# Reading antibody mutations against a DUF4440 protein

The target is a DUF4440 domain-containing protein from Pseudomonadota. Its site combines a helix bearing a tryptophan, an adjoining acidic loop, and a loop and strand carrying two arginines. All structures here are modelled, and every effect on binding is predicted from those models rather than measured.

Target sequence: MPDTDRSLLDTLRALEVELHHPGVRCSAERLSQLLHPDFHEVGRSGRQYDRPTIIAWLADDHEPPKVVPDDFRLAPISPEAALLTYRSAHRQEDGTLVHHTLRSSLWLKTADGWQMRYHQGTPAAQPW

Starting antibody Fv: VH: QITLKESGPTLVKPTQTLTLTCTFSGFKPPNPEAVMSWIRQPPGKALEWLASISADGDKSYNPSLKSRLTVTKDTSKNQVVLTMTNMDPVDTATYYCARGLLFQILYWGQGTLVTVSS VL: DIQMTQSPSSLSTSVGDRVTITCRASQDTNPVVAWYQQKPGKAPKLLIYDPHELYSGVASRFSGSGSGTDFTFTISSLQPEDVATYFCQQKYNDIFTFGQGTKLEIK

In silico complex, binder last:
Amino acid sequence: MPDTDRSLLDTLRALEVELHHPGVRCSAERLSQLLHPDFHEVGRSGRQYDRPTIIAWLADDHEPPKVVPDDFRLAPISPEAALLTYRSAHRQEDGTLVHHTLRSSLWLKTADGWQMRYHQGTPAAQPW
Amino acid sequence: QITLKESGPTLVKPTQTLTLTCTFSGFKPPNPEAVMSWIRQPPGKALEWLASISADGDKSYNPSLKSRLTVTKDTSKNQVVLTMTNMDPVDTATYYCARGLLFQILYWGQGTLVTVSS
Amino acid sequence: DIQMTQSPSSLSTSVGDRVTITCRASQDTNPVVAWYQQKPGKAPKLLIYDPHELYSGVASRFSGSGSGTDFTFTISSLQPEDVATYFCQQKYNDIFTFGQGTKLEIK
């Protein structure tokens, strides 16, 4: 992987992982900075969610899952657009992984920085 | 952390008006997809939703009970108030305050049993 | 009005058994369905939402599935602490509707 793509991968991975943190760190204000104005998501059930709905869910005070992501891969599309793909699962108290999901995120570089334009999670066919 | 506690009378007479207050803590900026809800459960029976109120003050009511219900809020006191008129013995139930987000209910109070009898 | 018909009304089975509970919506409005556990004397607790999403902190033996009008809740291997009443719930046009409940006991 070229060094420029590796630097972008590290940047976008960090932003993606920030969205996994408890609501204390992912405030509605910070979520509004990270999510593109036209953001939308397709969840594991196939249901679509718009930007206000996702911000409301993530910024609320409910207990967040312990997300374990790995296998991040970057596909640069243009200087201002990149596709980030990865796997995620949730770790339970006994160390067991559940909720195995293949994920993709489209990131756009705007005047306000990199912003997520689209996210999709698909239940994985096989756990790991 | 959000906590919810129901308060009000535990015994009312038939025809009286029930007023219940839910006091919650864990203030957050308004969440337009969240609602504070009242849900009741007669002993040994199913849960029945009564009313909800959003941060913006939008209200919704169980259509079969709508004429008897009023939900209001006092944001400065972190309170939501349910009023139910013309109580009858069949209204004997545990009344729960709850917080819903989107299509489900994430937080429930412990409930208060209200008995309606002469 | 959308009604949720839950089956069975009660179930008695053994530790380790697979438990299946169903809910049927009276109309196909593609409802968003959730499942709750209620232990005696306690308030309900969310287990499953959006009919197959496991709520944070909930054990992996619990699962949900379904679409349209038919929804299923499963406990893959019953544990002693799972003795409770289970409810399905949907929300449509700002109206919450619950199933009548399934009382689960251990033989």

Binder residues are labelled VH or VL and numbered sequentially along each chain. Each mutant is made from the baseline, the best design so far, and compared with it.

## VL N30Y and V32D

Problem: In CDR-L1, the backbone of VL N30 hydrogen-bonds to target R47, and VL V32 rests against the same arginine. What is the expected affinity change with N30Y and V32D?

Solution: None to speak of, so the baseline stays. VL Y30 packs against target R47 and VL D32 forms a salt bridge with it. The backbone bond disappears, as does a hydrogen bond from VL D50 to target S45, so gains and losses may cancel.

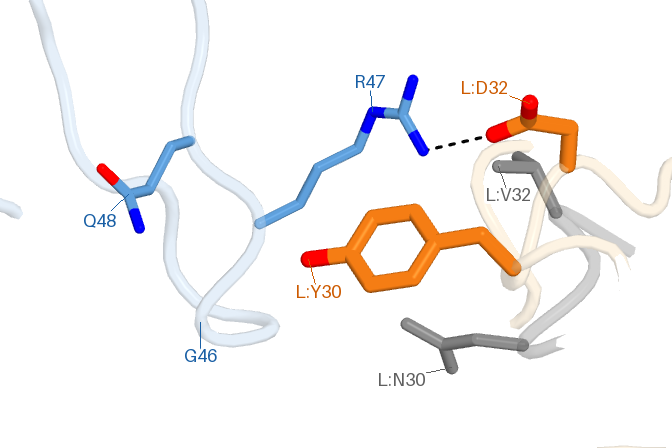
VL N30Y and V32D beside target G46, R47 and Q48, with old side chains gray, new ones orange and target residues blue. Each close-up shows one of several predicted models, with close polar atoms joined by dashes; the text counts only contacts that most of the models share.

## VH R99F

Problem: VH R99 in CDR-H3 forms a salt bridge with target D60. If we introduce R99F, should we expect improvement?

Solution: No, expect a decline, and the arginine stays. The mutant cannot be placed reliably on the target. Phenylalanine has no charge to offer an aspartate, which is the likely cost.

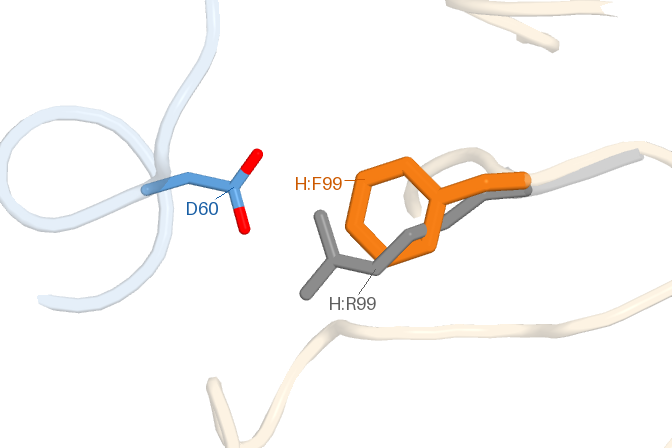
VH R99F, overlaid on the baseline pose, near target D60.

## VL V32Y and D50M

Problem: VL V32 touches target R47. VL D50, in CDR-L2, forms a salt bridge with that arginine and hydrogen-bonds to target S45 and Y49. Do V32Y and D50M together favour binding or disfavour it?

Solution: They are predicted to disfavour it strongly and are dropped. No dependable pose emerges. Methionine cannot replace the aspartate's polar bonds, and tyrosine may crowd the arginine, but their effects cannot be separated.

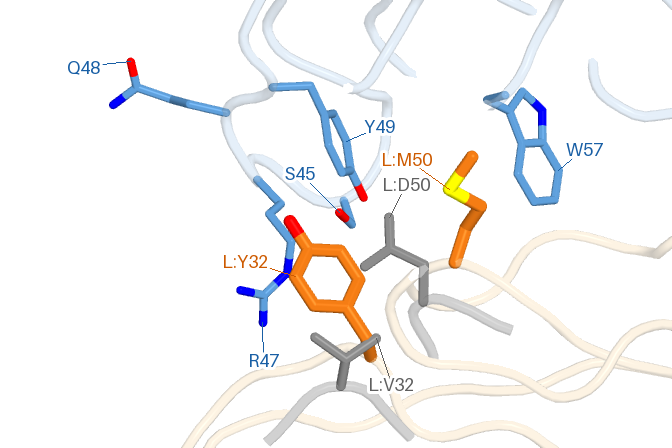
VL V32Y and D50M, overlaid on the baseline pose, with target S45, R47, Q48, Y49 and W57.

## VH L106Q

Problem: VH L106 in CDR-H3 lies against target W57 and H62. Does L106Q improve binding?

Solution: No, predicted binding is far worse, so leucine remains. The mutant's placement is uncertain, but a polar amide is probably a poor substitute for a hydrocarbon side chain against these rings.

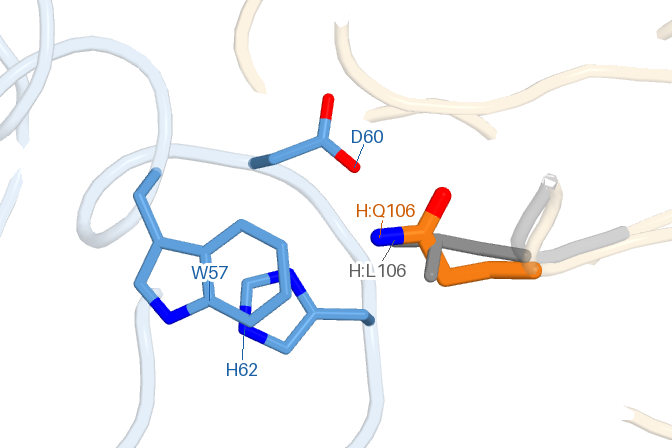
VH L106Q, overlaid on the baseline pose, with target W57, D60 and H62.

## VL V32P

Problem: VL V32, which leans on target R47, now changes alone. Does V32P retain, exceed or fall short of the baseline's binding?

Solution: It exceeds it in the prediction and becomes the baseline. VL P32 still leans on target R47, so the contacts do not explain the gain. Proline restricts backbone motion and may hold CDR-L1 in a suitable shape.

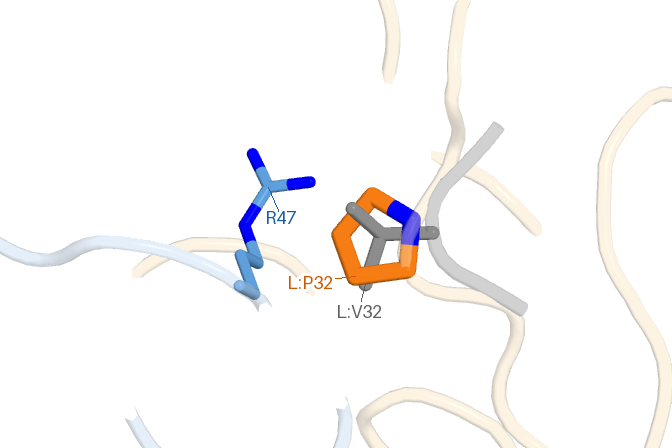
VL V32P beside target R47.

## VL P51D

Problem: VL P51 in CDR-L2 makes no consistent contact with the target. How should P51D rank against the baseline?

Solution: Far above it in predicted binding, and the mutation is carried forward. VL D51 packs against target R47 and forms a salt bridge with it, while VL H52 gains contact with target R44. Placing a carboxylate by the arginine probably helps, and removing proline may also let the loop settle closer.

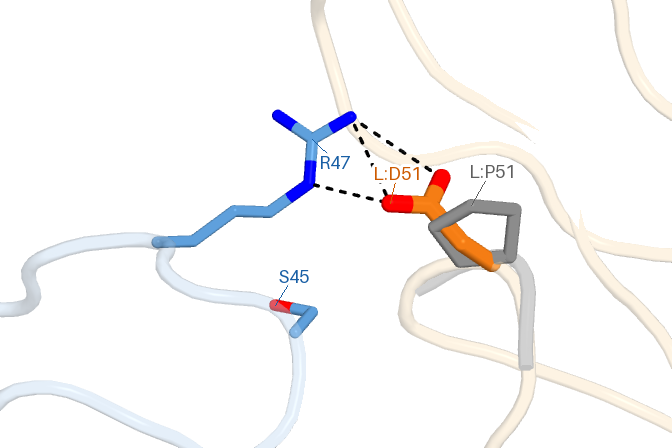
VL P51D with target S45 and R47.

## VH F103Y

Problem: VH F103 in CDR-H3 only grazes target Y49. What affinity change is expected from F103Y?

Solution: Essentially none, and the baseline stands. The tyrosine makes no lasting target contact, so its added hydroxyl apparently finds no partner there.

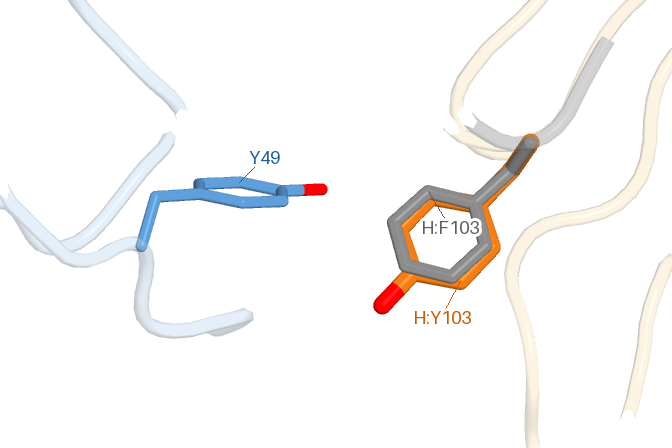
VH F103Y near target Y49.

## VH G26K

Problem: VH G26 in CDR-H1 just brushes target D61. Should we expect G26K to improve the binder?

Solution: No, expect no meaningful change, so glycine stays. The lysine finds no stable contact. Target H62 trades contact with VL Y55 for VH Y107, and VH K28 loses a backbone hydrogen bond to target D61. Merely adding positive charge near the acidic loop seems insufficient.

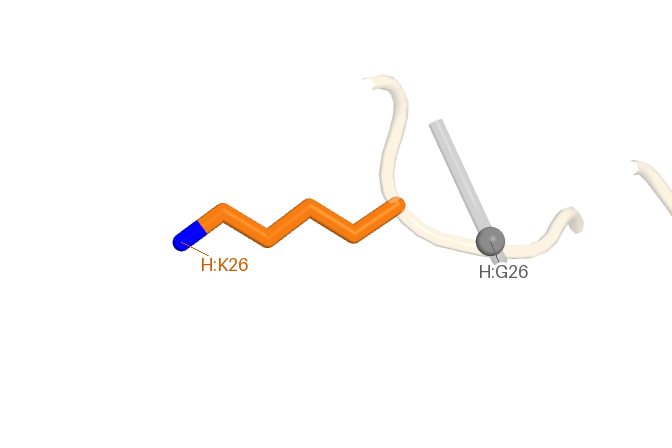
VH G26K, with no target residue close enough to draw.

## VH N31R

Problem: VH N31 in CDR-H1 touches target A56 and hydrogen-bonds to its backbone and to target D60. Does N31R favour binding or disfavour it?

Solution: Neither, the prediction suggests, and it is set aside. Arginine still touches target A56 but makes neither hydrogen bond, so those bonds may contribute little overall.

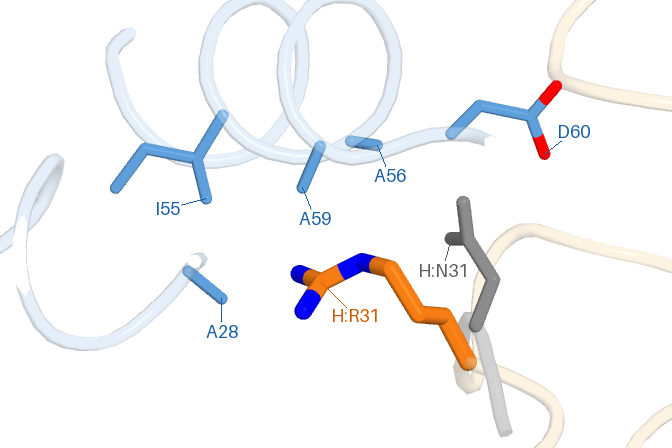
VH N31R with target A28, I55, A56, A59 and D60.

## VH K28Y

Problem: VH K28 in CDR-H1 rests on target D61 and hydrogen-bonds to it through its own backbone. Does K28Y improve binding?

Solution: No, it is computed to be roughly neutral and is not kept. The backbone bond survives, the packing is lost, and VH Y107 gains contact with target H62. A backbone bond needs no particular side chain, which may explain the tolerance.

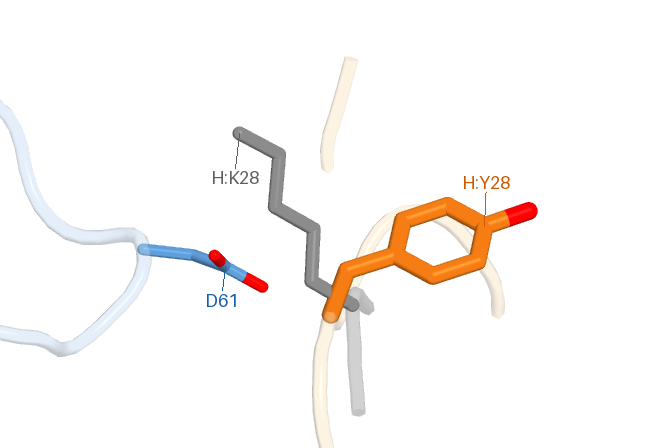
VH K28Y beside target D61.

## VH P29R and VL H52I

Problem: VH P29 in CDR-H1 has no regular target contact, while VL H52 in CDR-L2 lies against target R44 and S45. Does the mutant with P29R and H52I retain, exceed or fall short of the baseline's binding?

Solution: It is predicted to exceed it by a wide margin, and both mutations enter the baseline. VH R29 hydrogen-bonds to the backbones of target C26, A59 and D60, and meets target D61 through packing and a salt bridge. VL I52 keeps the histidine's neighbours. VH K28 stops packing against target D61, as does VL E53 against target H99, and VL D50 loses its salt bridge. Arginine's reach and charge plausibly suit the acidic loop, and isoleucine may fit more snugly, but neither can take sole credit.

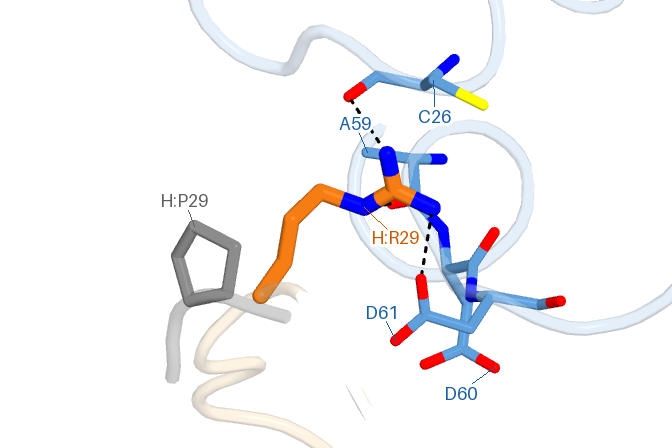
VH P29R with target C26, A59, D60 and D61.

## VH R29N and VL S56A

Problem: VH R29 holds that network around target D61, and VL S56 in CDR-L2 touches target E63. Where should the mutant with R29N and S56A rank?

Solution: Level with the baseline in predicted binding, so neither is adopted. VH N29 hydrogen-bonds to target D61 through both backbone and side chain, and VL A56 still touches target E63. Arginine thus seems replaceable: asparagine's bonds may suffice, or the earlier gain may owe more to removing proline or to VL I52.

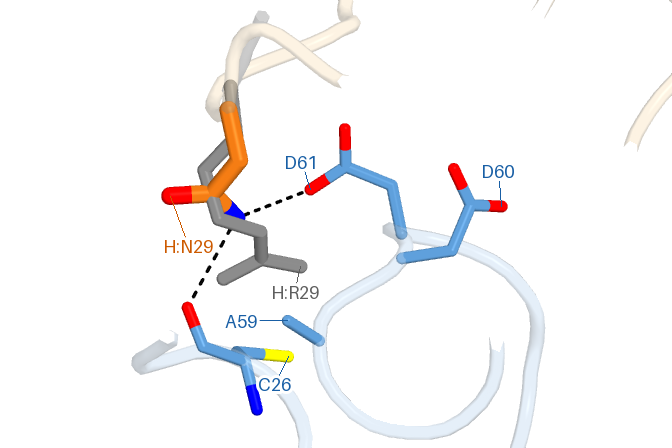
VH R29N with target C26, A59, D60 and D61.

## VH E33G and A55E

Problem: VH E33 in CDR-H1 sits against target A56, while VH A55 in CDR-H2 has no consistent target partner. What is the expected affinity change with E33G and A55E?

Solution: Nothing appreciable, and the baseline holds. VH G33 scarcely reaches target A56, and VH E55 stays unengaged. VH R29 loses its hold on target A59 and D61, while VH K28 regains packing against the latter. Contacts along this loop appear able to shift at little cost.

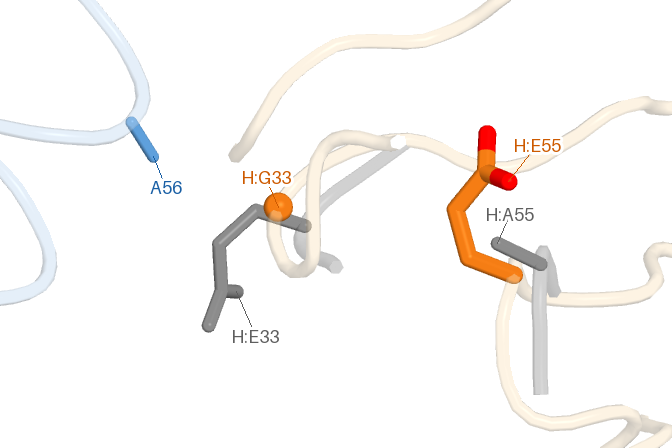
VH E33G and A55E, shown with target A56.

## VH L106H and VL Y55N

Problem: VH L106 packs against target W57 and H62, which VL Y55 in CDR-L2 only skims. If we introduce L106H and Y55N, should we expect improvement?

Solution: No, expect a decline, and both are dropped. VH H106 keeps target W57 but loses target H62, VL N55 makes no firm contact, and VL E53 stops packing against target R44. As with glutamine, a more polar replacement for leucine may fit poorly, though VL Y55N could share the blame.

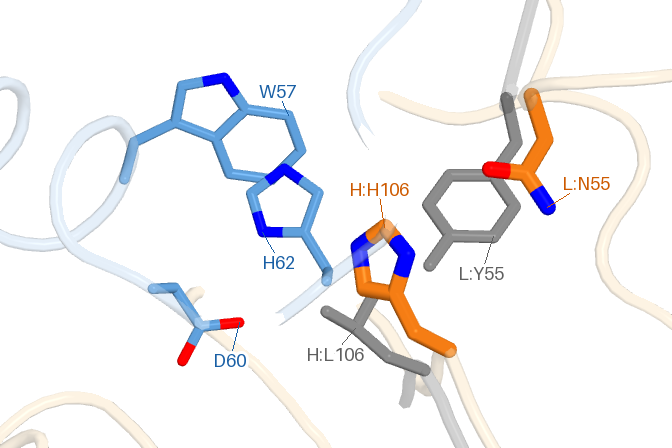
VH L106H and VL Y55N with target W57, D60 and H62.

## VH R99H

Problem: VH R99 still pairs with target D60. Does R99H favour binding or disfavour it?

Solution: It disfavours modelled binding, so arginine is retained. Histidine hardly reaches target D60. Being shorter and mostly uncharged at neutral pH, it probably suffers, like phenylalanine, from the missing salt bridge.

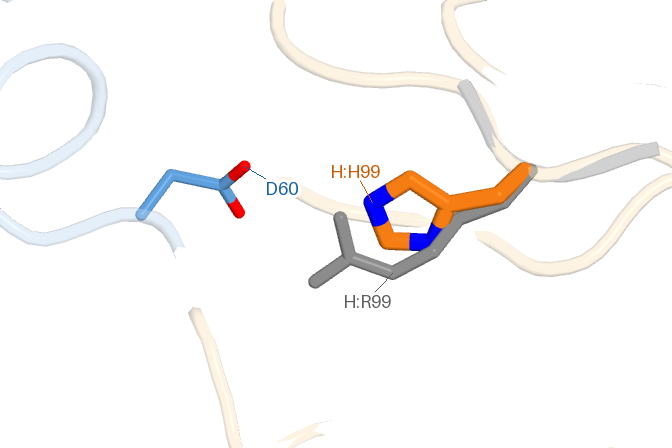
VH R99H near target D60.

## What this target wants

The best design overall carries VH P29R with VL V32P, P51D and H52I, and its predicted binding is far better than the start's.

Final sequence: VH: QITLKESGPTLVKPTQTLTLTCTFSGFKRPNPEAVMSWIRQPPGKALEWLASISADGDKSYNPSLKSRLTVTKDTSKNQVVLTMTNMDPVDTATYYCARGLLFQILYWGQGTLVTVSS VL: DIQMTQSPSSLSTSVGDRVTITCRASQDTNPPVAWYQQKPGKAPKLLIYDDIELYSGVASRFSGSGSGTDFTFTISSLQPEDVATYFCQQKYNDIFTFGQGTKLEIK

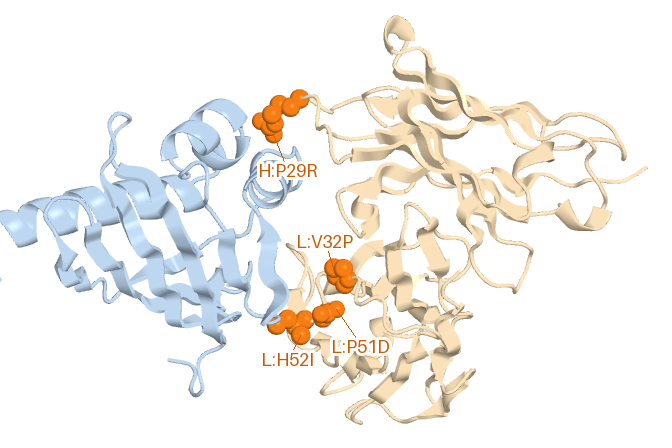
The final complex, with the target pale blue, the binder pale orange and side chains that differ from the start as orange spheres.

In CDR-H3, the predictions favour leucine at VH 106 against target W57 and H62, and arginine at VH 99 opposite target D60. VH L101, VH L102 and VL Y49 also cover the tryptophan, though no mutant tests them.

Around target R47, they favour proline at VL 32 and aspartate at VL 51, probably supported by the hydrogen bonds of VL D50. They also favour a hydrogen-bonding residue at VH 29, arginine or apparently asparagine, facing target D61, in combination with isoleucine at VL 52 against target R44 and S45.

The predictions argue against polar replacements for VH L106, removing the charge of VH R99, and combining VL V32Y with D50M. They show no benefit from added charges that find no partner, as at VH 26 and 31.